Q: The target is a CheW-like domain-containing protein from Clostridiaceae, possibly one domain of it: MDENQYVVFYLDNEEYAIDIVKIHEINRLKEITITRVPRVPHFIEGIINLRGEVVPIINLRKKFGIDPKNISKESRIVIVKIFNKVIGLLVDSVSHVLTFETVEIAPPPEEIKISCDYITGLGKKGKRMIFLLDIEKILHMEEQQELQQMGA
The starting design is a 72-residue minibinder: MELTEEEKDAFMDAKDERYENGEDPGPNIAKAFAYFQKKIEEEDGPLSKEELKEYAEEILEEMKEEFEELNQ

In silico complex, binder last:
């Protein structure tokens, strides 16, 4: 049973996690070229060619309003599938997988619910607090349409 | 516990080598990563780089075989 397994990654000094069932693969950027696309939202890093498929790349630092960072050896692209679309999430690093028991997941504070509806829970492991993301909520409807045009 | 960089690199090397050899490692790469981590956590003492790579290769092959059986 792989219920409540999450892949944990870093943006700056904070831990975030995505339900493992939403993740298709995790790639290094070694030998991957992100091609810049003009006139797209600022959080779109560009596109990549993933084995013949055009995959748009979201820079999660930029999407979440975190200061940008140059891509490093530790940077990863987390490939997810949402709304029948394959999308890459650029993150600072992927660290490990955690399993959360239901009691280890708390609702986010009200302030976070209002401003960051894509954070659906707080995973607690000892003193660590990990932001649980719903990737289907990270993009607004308009942004989803923009990405579909890039991958057409 | 978080994986070390050496542990993560061993998994990524094994995965990348399959693509370089024209093989598809299968649809469940993230779950293969989770199984790899679990196997390392169950081991007593540190694993060599070669042992880490062998574990990663074995897990990726098992996940590929399960996928092929489900799609028969």
């Amino acid at each position: 049973m792989d219920e409540n397994q999450y892949v944990v990654f870093y943006l700056d000094n904070e831990e975030y996690a995505i339900d493992i069932v939403k993740i298709h693969e995790i790639n290094r950027l070694k030998e991957i070229t992100i091609t810049r696309v003009p006139r797209v939202p600022h959080f779109i890093e560009g596109i990549i060619n993933l084995r013949g498929e055009v995959v748009p790349i979201i820079n999660l630092r930029k999407k979440f309003g975190i200061d940008p960072k140059n891509i490093s050896k530790e940077s990863r692209i987390v490939i997810v599938k949402i709304f029948n679309k394959v999308i890459g999430l650029l993150v600072d690093s992927v660290s490990h997988v955690l399993t959360f028991e239901t009691v280890e997941i708390a609702p986010p504070p009200e302030e976070i619910k209002i401003s960051c509806d894509y954070i659906t829970g707080l995973g607690k492991k000892g003193k660590r607090m990990i932001f649980l993301l719903d990737i289907e909520k990270i993009l607004h409807m308009e942004e989803q349409q923009e990405l579909q045009q890039m991958g057409a | 516990m978080e994986l070390t960089e050496e542990e993560k690199d061993a998994f990524m090397d094994a995965k990348d080598e399959r693509y370089e050899n024209g093989e598809d490692p299968g649809p469940n790469i993230a779950k293969a990563f989770a199984y790899f981590q679990k196997k390392i956590e169950e081991e007593d003492g540190p694993l060599s780089k070669e042992e880490l790579k062998e574990y990663a290769e074995e897990i990726l092959e098992e996940m590929k075989e399960e996928f092929e059986e489900l799609n028969q």
Where does it sit?

A: The structures and binding effects here are all computed, not measured. The site is mostly strand, around target Ile20 to Arg28 and Val94 to Val97, with target Arg51 on a nearby loop. The binder's first two helices lie against it. Each variant is compared with the baseline, the best design so far.

Q: Briefly: phenylalanine in place of binder Met12, glutamate in place of Asp16, and binding?

A: They improve predicted binding and enter the baseline. On helix 1, Met12 touches target Asn27 and Arg28, whereas the ring lies against target Ile26, Arg28 and Arg76, perhaps covering that patch better. Glu16 keeps the salt bridge to target Arg28, and binder Lys15 gains one to target Glu25. Neither substitution earns the credit alone.

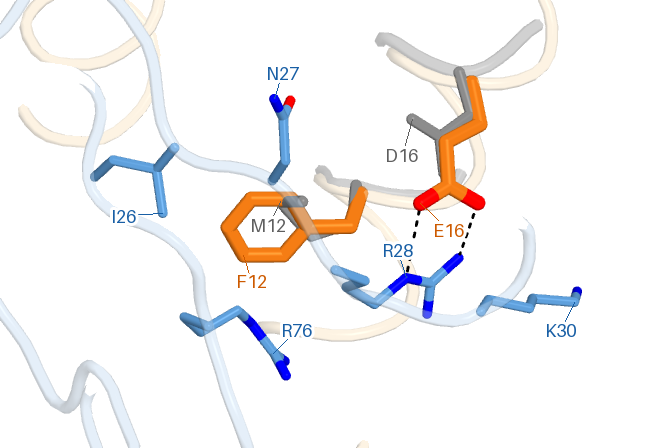
Phenylalanine in place of Met12 and glutamate in place of Asp16, old side chains gray and new orange, with target Ile26, Arg28 and Arg76 in blue. These views use one predicted model apiece and draw its polar contacts as dashes; only those that persist from model to model count as bonds in the text.

Q: What happens to binding with methionine in place of Leu3, tyrosine in place of Glu16 and glutamine in place of Phe33?

A: It likely falls sharply, and no reliable pose emerges. In the baseline, Leu3 pairs backbones with target Ser95, Glu16 bridges to target Arg28, and Phe33 rests on target Val94, His96 and Val97. Losing the charge or that hydrophobic ring could be costly.

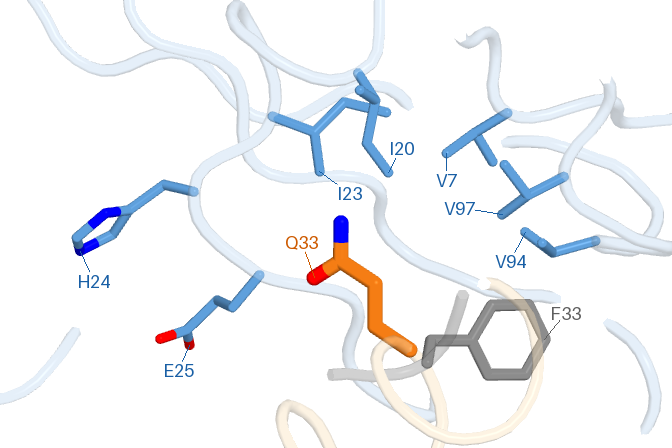
Glutamine in place of Phe33, near target Ile23, Val94 and Val97.

Q: Tell me whether aspartate in place of Glu2, histidine in place of Glu20 and valine in place of Asn28 affect binding.

A: They seem to: predicted binding weakens greatly, with no dependable pose. A shorter acid might miss Glu2's hydrogen bond to target Tyr10. Glu20 sits near the like-charged target Glu31 and Asn28 only grazes target Ile23 and His24, so their contacts explain little.

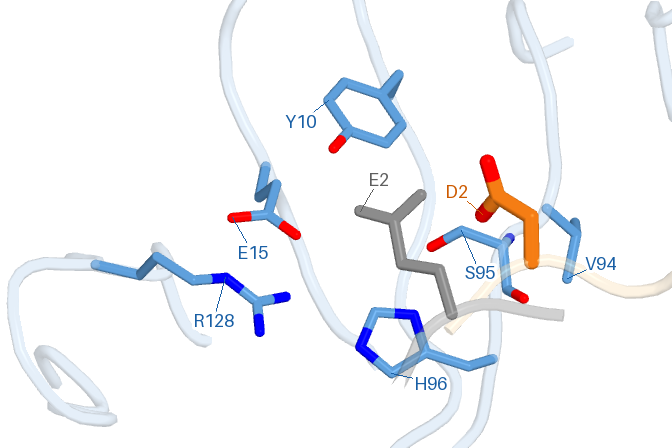
Aspartate in place of Glu2, laid onto the baseline pose near target Tyr10, Glu15 and His96.

Q: Does the variant with phenylalanine in place of Tyr19 and arginine in place of Gln37 represent an improvement?

A: No, a large predicted regression, leaving the binder's placement uncertain. Tyr19 hydrogen-bonds to target Arg51, and phenylalanine lacks its hydroxyl. Gln37, on helix 2, hydrogen-bonds to the backbone of target Val97, a fit arginine may not reproduce.

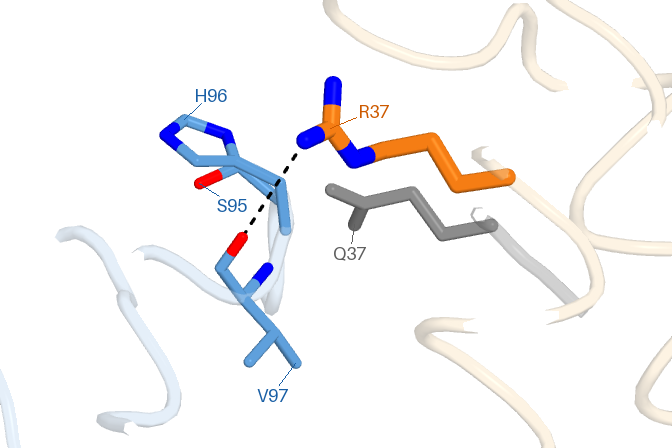
Arginine in place of Gln37, beside target Ser95, His96 and Val97.

Q: Assess whether phenylalanine in place of Lys8 and valine in place of Ala34 damage binding.

A: They do; modelled binding suffers. Phe8 reaches target Ile26, Asn27, Arg28 and Arg76 but cannot make lysine's hydrogen bond to the target Val94 backbone. Val34 touches target Ile20 as well as Val97. The pose shifts and binder Glu2 loses its bond to target Tyr10, so the added packing apparently fails to compensate.

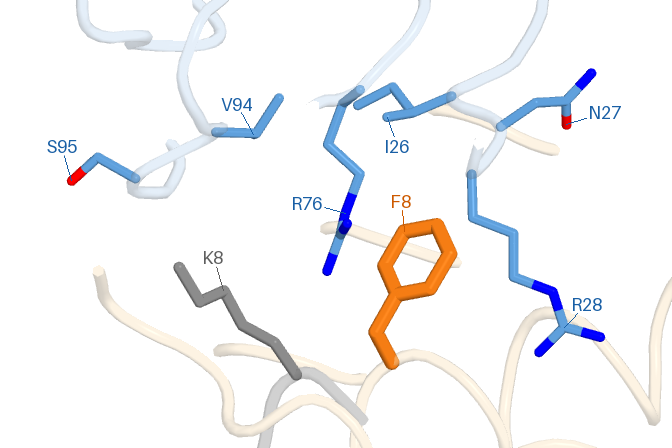
Phenylalanine in place of Lys8, with target Ile26, Arg76 and Val94.

Q: Briefly: lysine in place of Glu16, histidine in place of Tyr19, arginine in place of Gln37, and binding?

A: They severely impair predicted binding, and no trustworthy pose remains. Lysine puts a positive charge where glutamate pairs with target Arg28, which suggests repulsion. The hydrogen bonds to target Arg51 and Val97 are also at stake, so blame cannot be assigned.

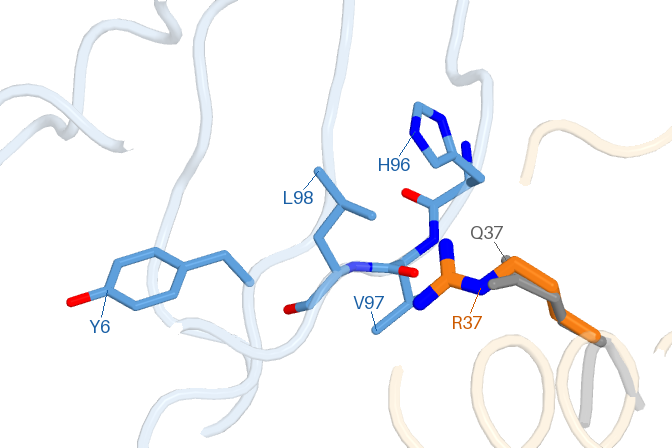
Arginine in place of Gln37, laid onto the baseline pose near target His96 and Val97.

Q: What happens with arginine in place of Glu16 and asparagine in place of Ala34?

A: Binding likely drops steeply, with no convincing pose. Again a positive residue replaces a partner of target Arg28, while asparagine brings a larger, polar group to alanine's contact with target Val97. Either could be a mismatch.

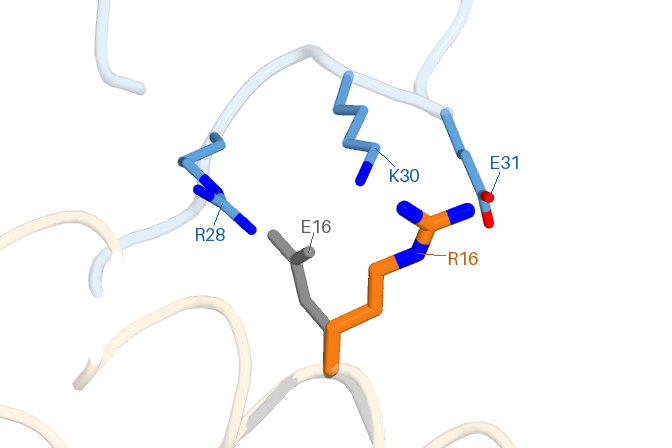
Arginine in place of Glu16, laid onto the baseline pose near target Arg28, Lys30 and Glu31.

Q: Tell me whether isoleucine in place of Met1, arginine in place of Glu5 and glutamate in place of Gln37 affect binding.

A: They seem to: computed binding is far weaker and the pose unresolved. Met1 only brushes target His96, and Glu5 lies near target Glu74, where arginine looks reasonable. Glu37 is a plausible culprit, since a carboxylate cannot donate a hydrogen bond to the target Val97 backbone.

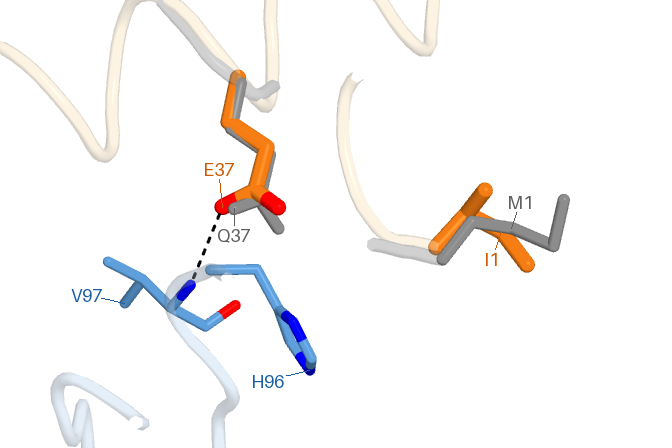
Glutamate in place of Gln37 and isoleucine in place of Met1, with target His96 and Val97.

Q: Do isoleucine in place of Pro25 and glutamine in place of Ile29 represent an improvement?

A: Yes, a predicted improvement, and both carry forward. Gln29 lies against target Glu25, as isoleucine does, and adds a backbone-to-backbone hydrogen bond with target His24, although binder Lys15 loses its salt bridge. Binder position 25 has no persistent target contact either way. The pair may help the loop and the start of helix 2 settle against the strand.

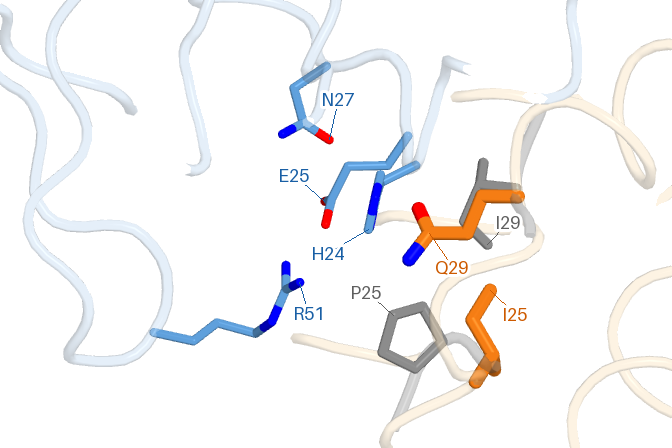
Glutamine in place of Ile29 and isoleucine in place of Pro25, with target His24 and Glu25.

Q: Assess whether glutamine in place of Lys15 and aspartate in place of Glu16 damage binding.

A: They do; predicted binding declines. Gln15 keeps the hydrogen bond to the target Ile26 backbone but loses the one to target Asn27. Asp16 still bridges to target Arg28. The lost bond or the acid's shorter reach might be responsible.

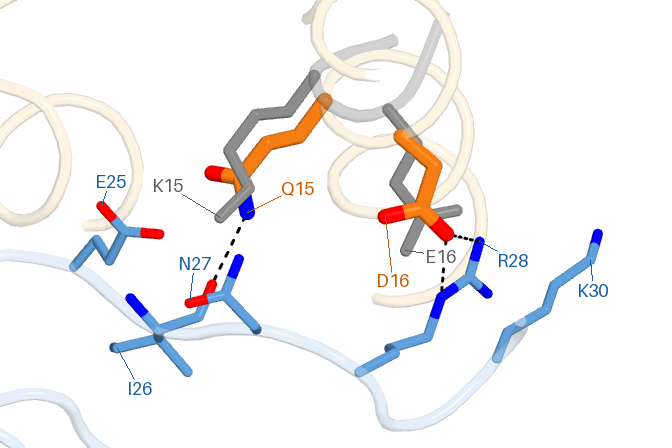
Glutamine in place of Lys15 and aspartate in place of Glu16, with target Ile26, Asn27 and Arg28.

Q: Briefly: glutamine in place of Lys15, histidine in place of Tyr19, glutamate in place of Lys38, and binding?

A: They improve modelled binding, and all join the baseline. Gln15 again gives up target Asn27. However, His19 hydrogen-bonds to target Arg51, which Tyr19 by now only touches, and Glu38 bonds to target Gln5, where lysine has no lasting contact. Binder Pro27 and Asn28 gain bonds to target Lys81, and binder Ala30 pairs backbones with target His24. Gln15 and His19 also appear in losing variants, so a group's result is no verdict on each member.

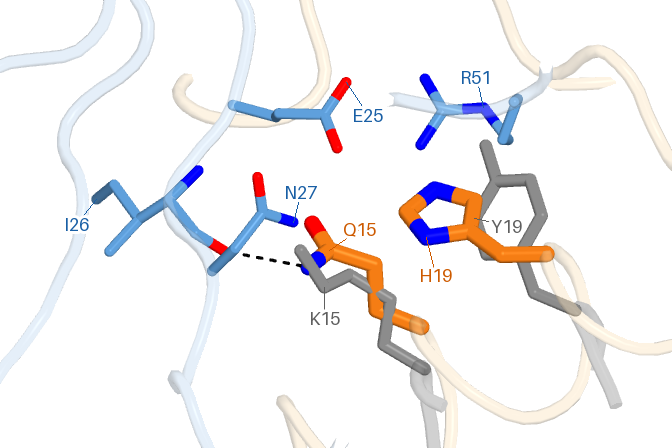
Glutamine in place of Lys15 and histidine in place of Tyr19, with target Ile26, Asn27 and Arg51.

Q: What happens with leucine in place of Phe12 and methionine in place of Glu16?

A: Binding likely goes down. Leucine keeps target Arg28 and Arg76 but misses target Ile26. Neutral methionine touches target Glu31 and forfeits the salt bridge to target Arg28. Ring size and charge may both matter here.

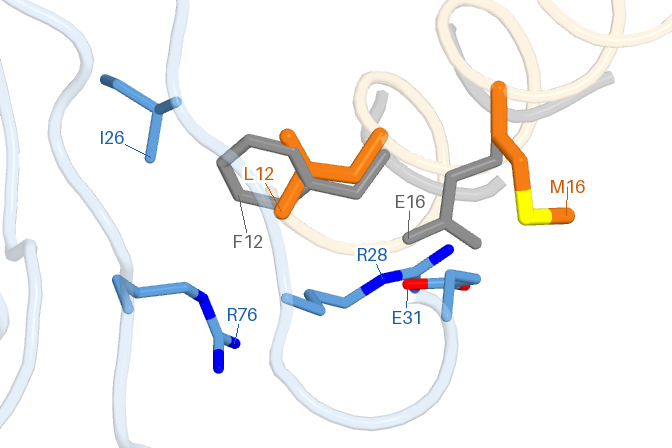
Leucine in place of Phe12 and methionine in place of Glu16, with target Ile26, Arg28, Glu31 and Arg76.

Q: Tell me whether lysine in place of Gln29 and alanine in place of Glu38 affect binding.

A: They seem to: predicted binding weakens greatly. Lys29 gains a salt bridge to target Glu25 but approaches the positive target Arg51. Alanine drops the bond to target Gln5, and the binder loop lets go of target Lys81. These costs apparently outweigh the new bridge.

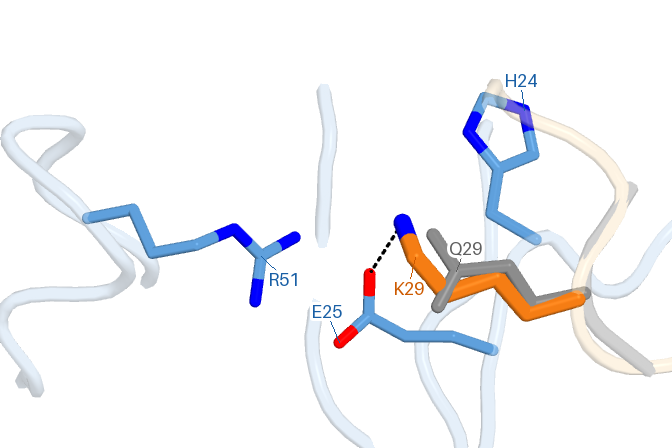
Lysine in place of Gln29, with target His24, Glu25 and Arg51.

Q: Do phenylalanine in place of Lys31 and tryptophan in place of Gln37 represent an improvement?

A: No, a large computed regression. Phe31 keeps target Ile20 and adds target Val21. Trp37 still lies on target His96 and Val97 but loses the backbone hydrogen bond, and binder Leu3 unpairs from target Ser95. Bulk seems a poor replacement for bonding along this strand.

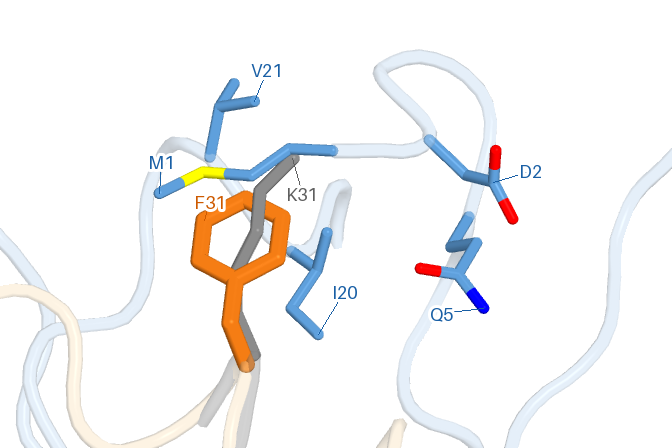
Phenylalanine in place of Lys31, near target Ile20 and Val21.

Q: Assess whether tyrosine in place of Phe12 and threonine in place of Gln29 damage binding.

A: They do; predicted binding suffers badly. Tyr12 keeps the same neighbours, while Thr29 retains the backbone bond to target His24 but no longer touches target Glu25. Elsewhere, backbone bonds from binder Leu3 to target Ser95 and binder Pro27 to target Lys81 disappear. The local contacts don't explain so large a drop.

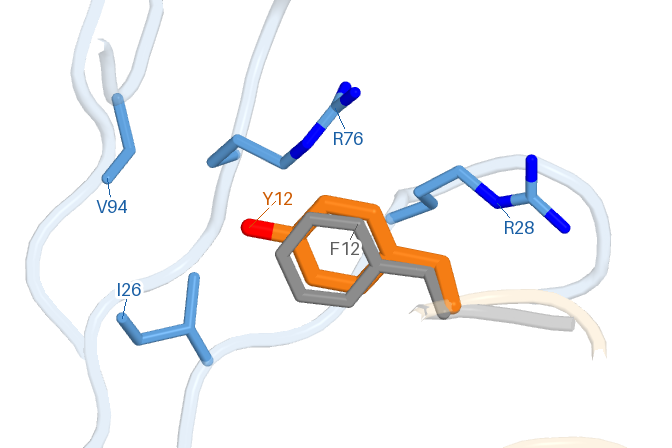
Tyrosine in place of Phe12, with target Ile26, Arg28 and Arg76.

Q: Briefly: isoleucine in place of Lys8, tryptophan in place of Ala34, and binding?

A: They are expected to impair it greatly. Ile8 touches target Ser95 but loses the bond to the target Val94 backbone. Trp34 extends from target Val97 to Gln5, possibly crowding out binder Glu38, whose bond to that glutamine vanishes.

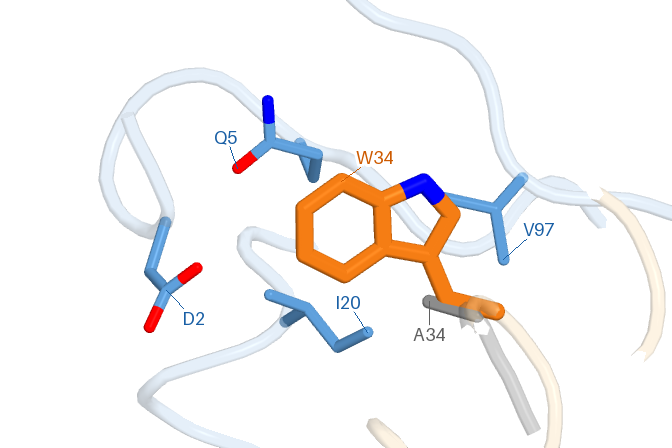
Tryptophan in place of Ala34, with target Gln5, Ile20 and Val97.

Q: What happens with arginine in place of His19, serine in place of Asn28 and glycine in place of Ala34?

A: Binding likely falls a long way. Arg19 bonds to target Glu25 and Asn27 but brings positive charge near target Arg51, histidine's partner. Ser28 loses target Lys81, and Gly34 scarcely reaches target Val97. Backbone pairing with target His24 also goes, suggesting that helix 2 sits less securely.

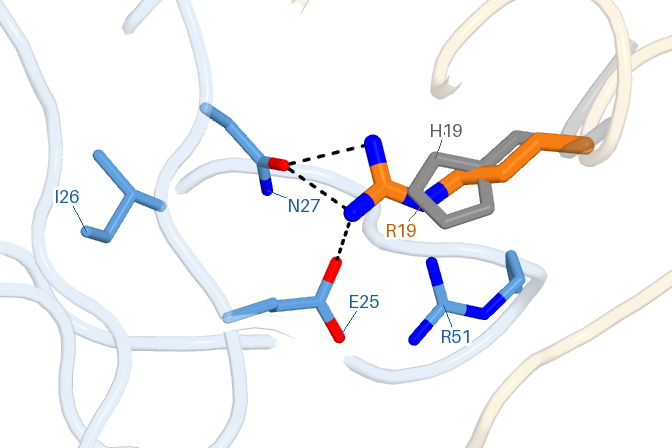
Arginine in place of His19, with target Glu25, Asn27 and Arg51.

Q: Tell me whether arginine in place of Gly26, leucine in place of Ala30 and histidine in place of Phe33 affect binding.

A: They seem to: modelled binding is far weaker, without a credible pose. Gly26 only skims target His24. Ala30 nestles against target Ile20 and Ile23, where leucine may not fit, and histidine may be too polar for Phe33's place among target Ile26, Val94, His96 and Val97.

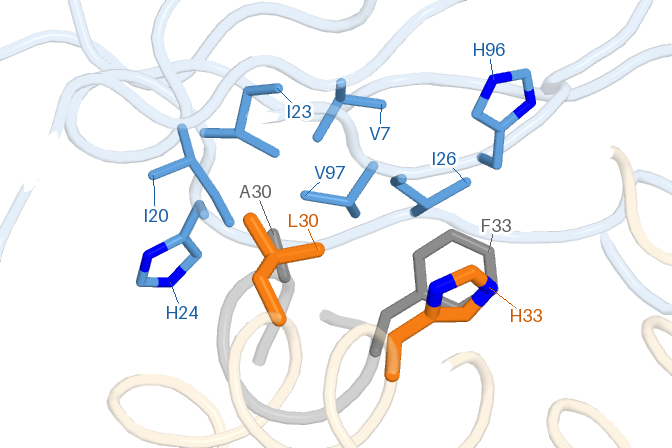
Leucine in place of Ala30 and histidine in place of Phe33, with target Ile20, Ile23, Ile26 and Val97.

Q: Which design is best overall?

A: The one carrying Phe12, Gln15, Glu16, His19, Ile25, Gln29 and Glu38. Its interface is confidently modelled, and its predicted binding is far better than the start's: MELTEEEKDAFFDAQEERHENGEDIGPNQAKAFAYFQEKIEEEDGPLSKEELKEYAEEILEEMKEEFEELNQ

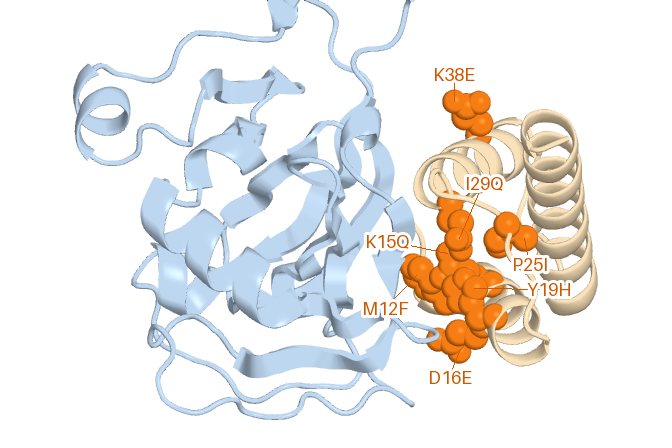
The final complex, target pale blue and binder pale orange, with side chains that differ from the start as orange spheres.

Q: What does this target want from a binder?

A: No substitution appears alone, so individual preferences are inferences. On binder helix 1, the predictions favor phenylalanine at 12 against target Ile26, Arg28 and Arg76, glutamate at 16 for target Arg28, and a hydrogen-bonding ring such as histidine at 19 for target Arg51. On helix 2, they favor hydrophobic Phe33 flanked by small Ala30 and Ala34, with Glu38 reaching target Gln5.

They also favor hydrogen bonds to the target's backbone: from the binder side chains of Lys8, Gln15 and Gln37 to target Val94, Ile26 and Val97 respectively, and from the binder backbone at 3 to target Ser95 and at 29 and 30 to target His24. Binder Glu2 and Asn28 add polar links to target Tyr10 and Lys81.

They disfavor positive charge at binder positions 16, 19 and 29, near the target's arginines, extra bulk at 30 and 34, and trading the hydrogen bonds at 8 and 37 for hydrophobic contact.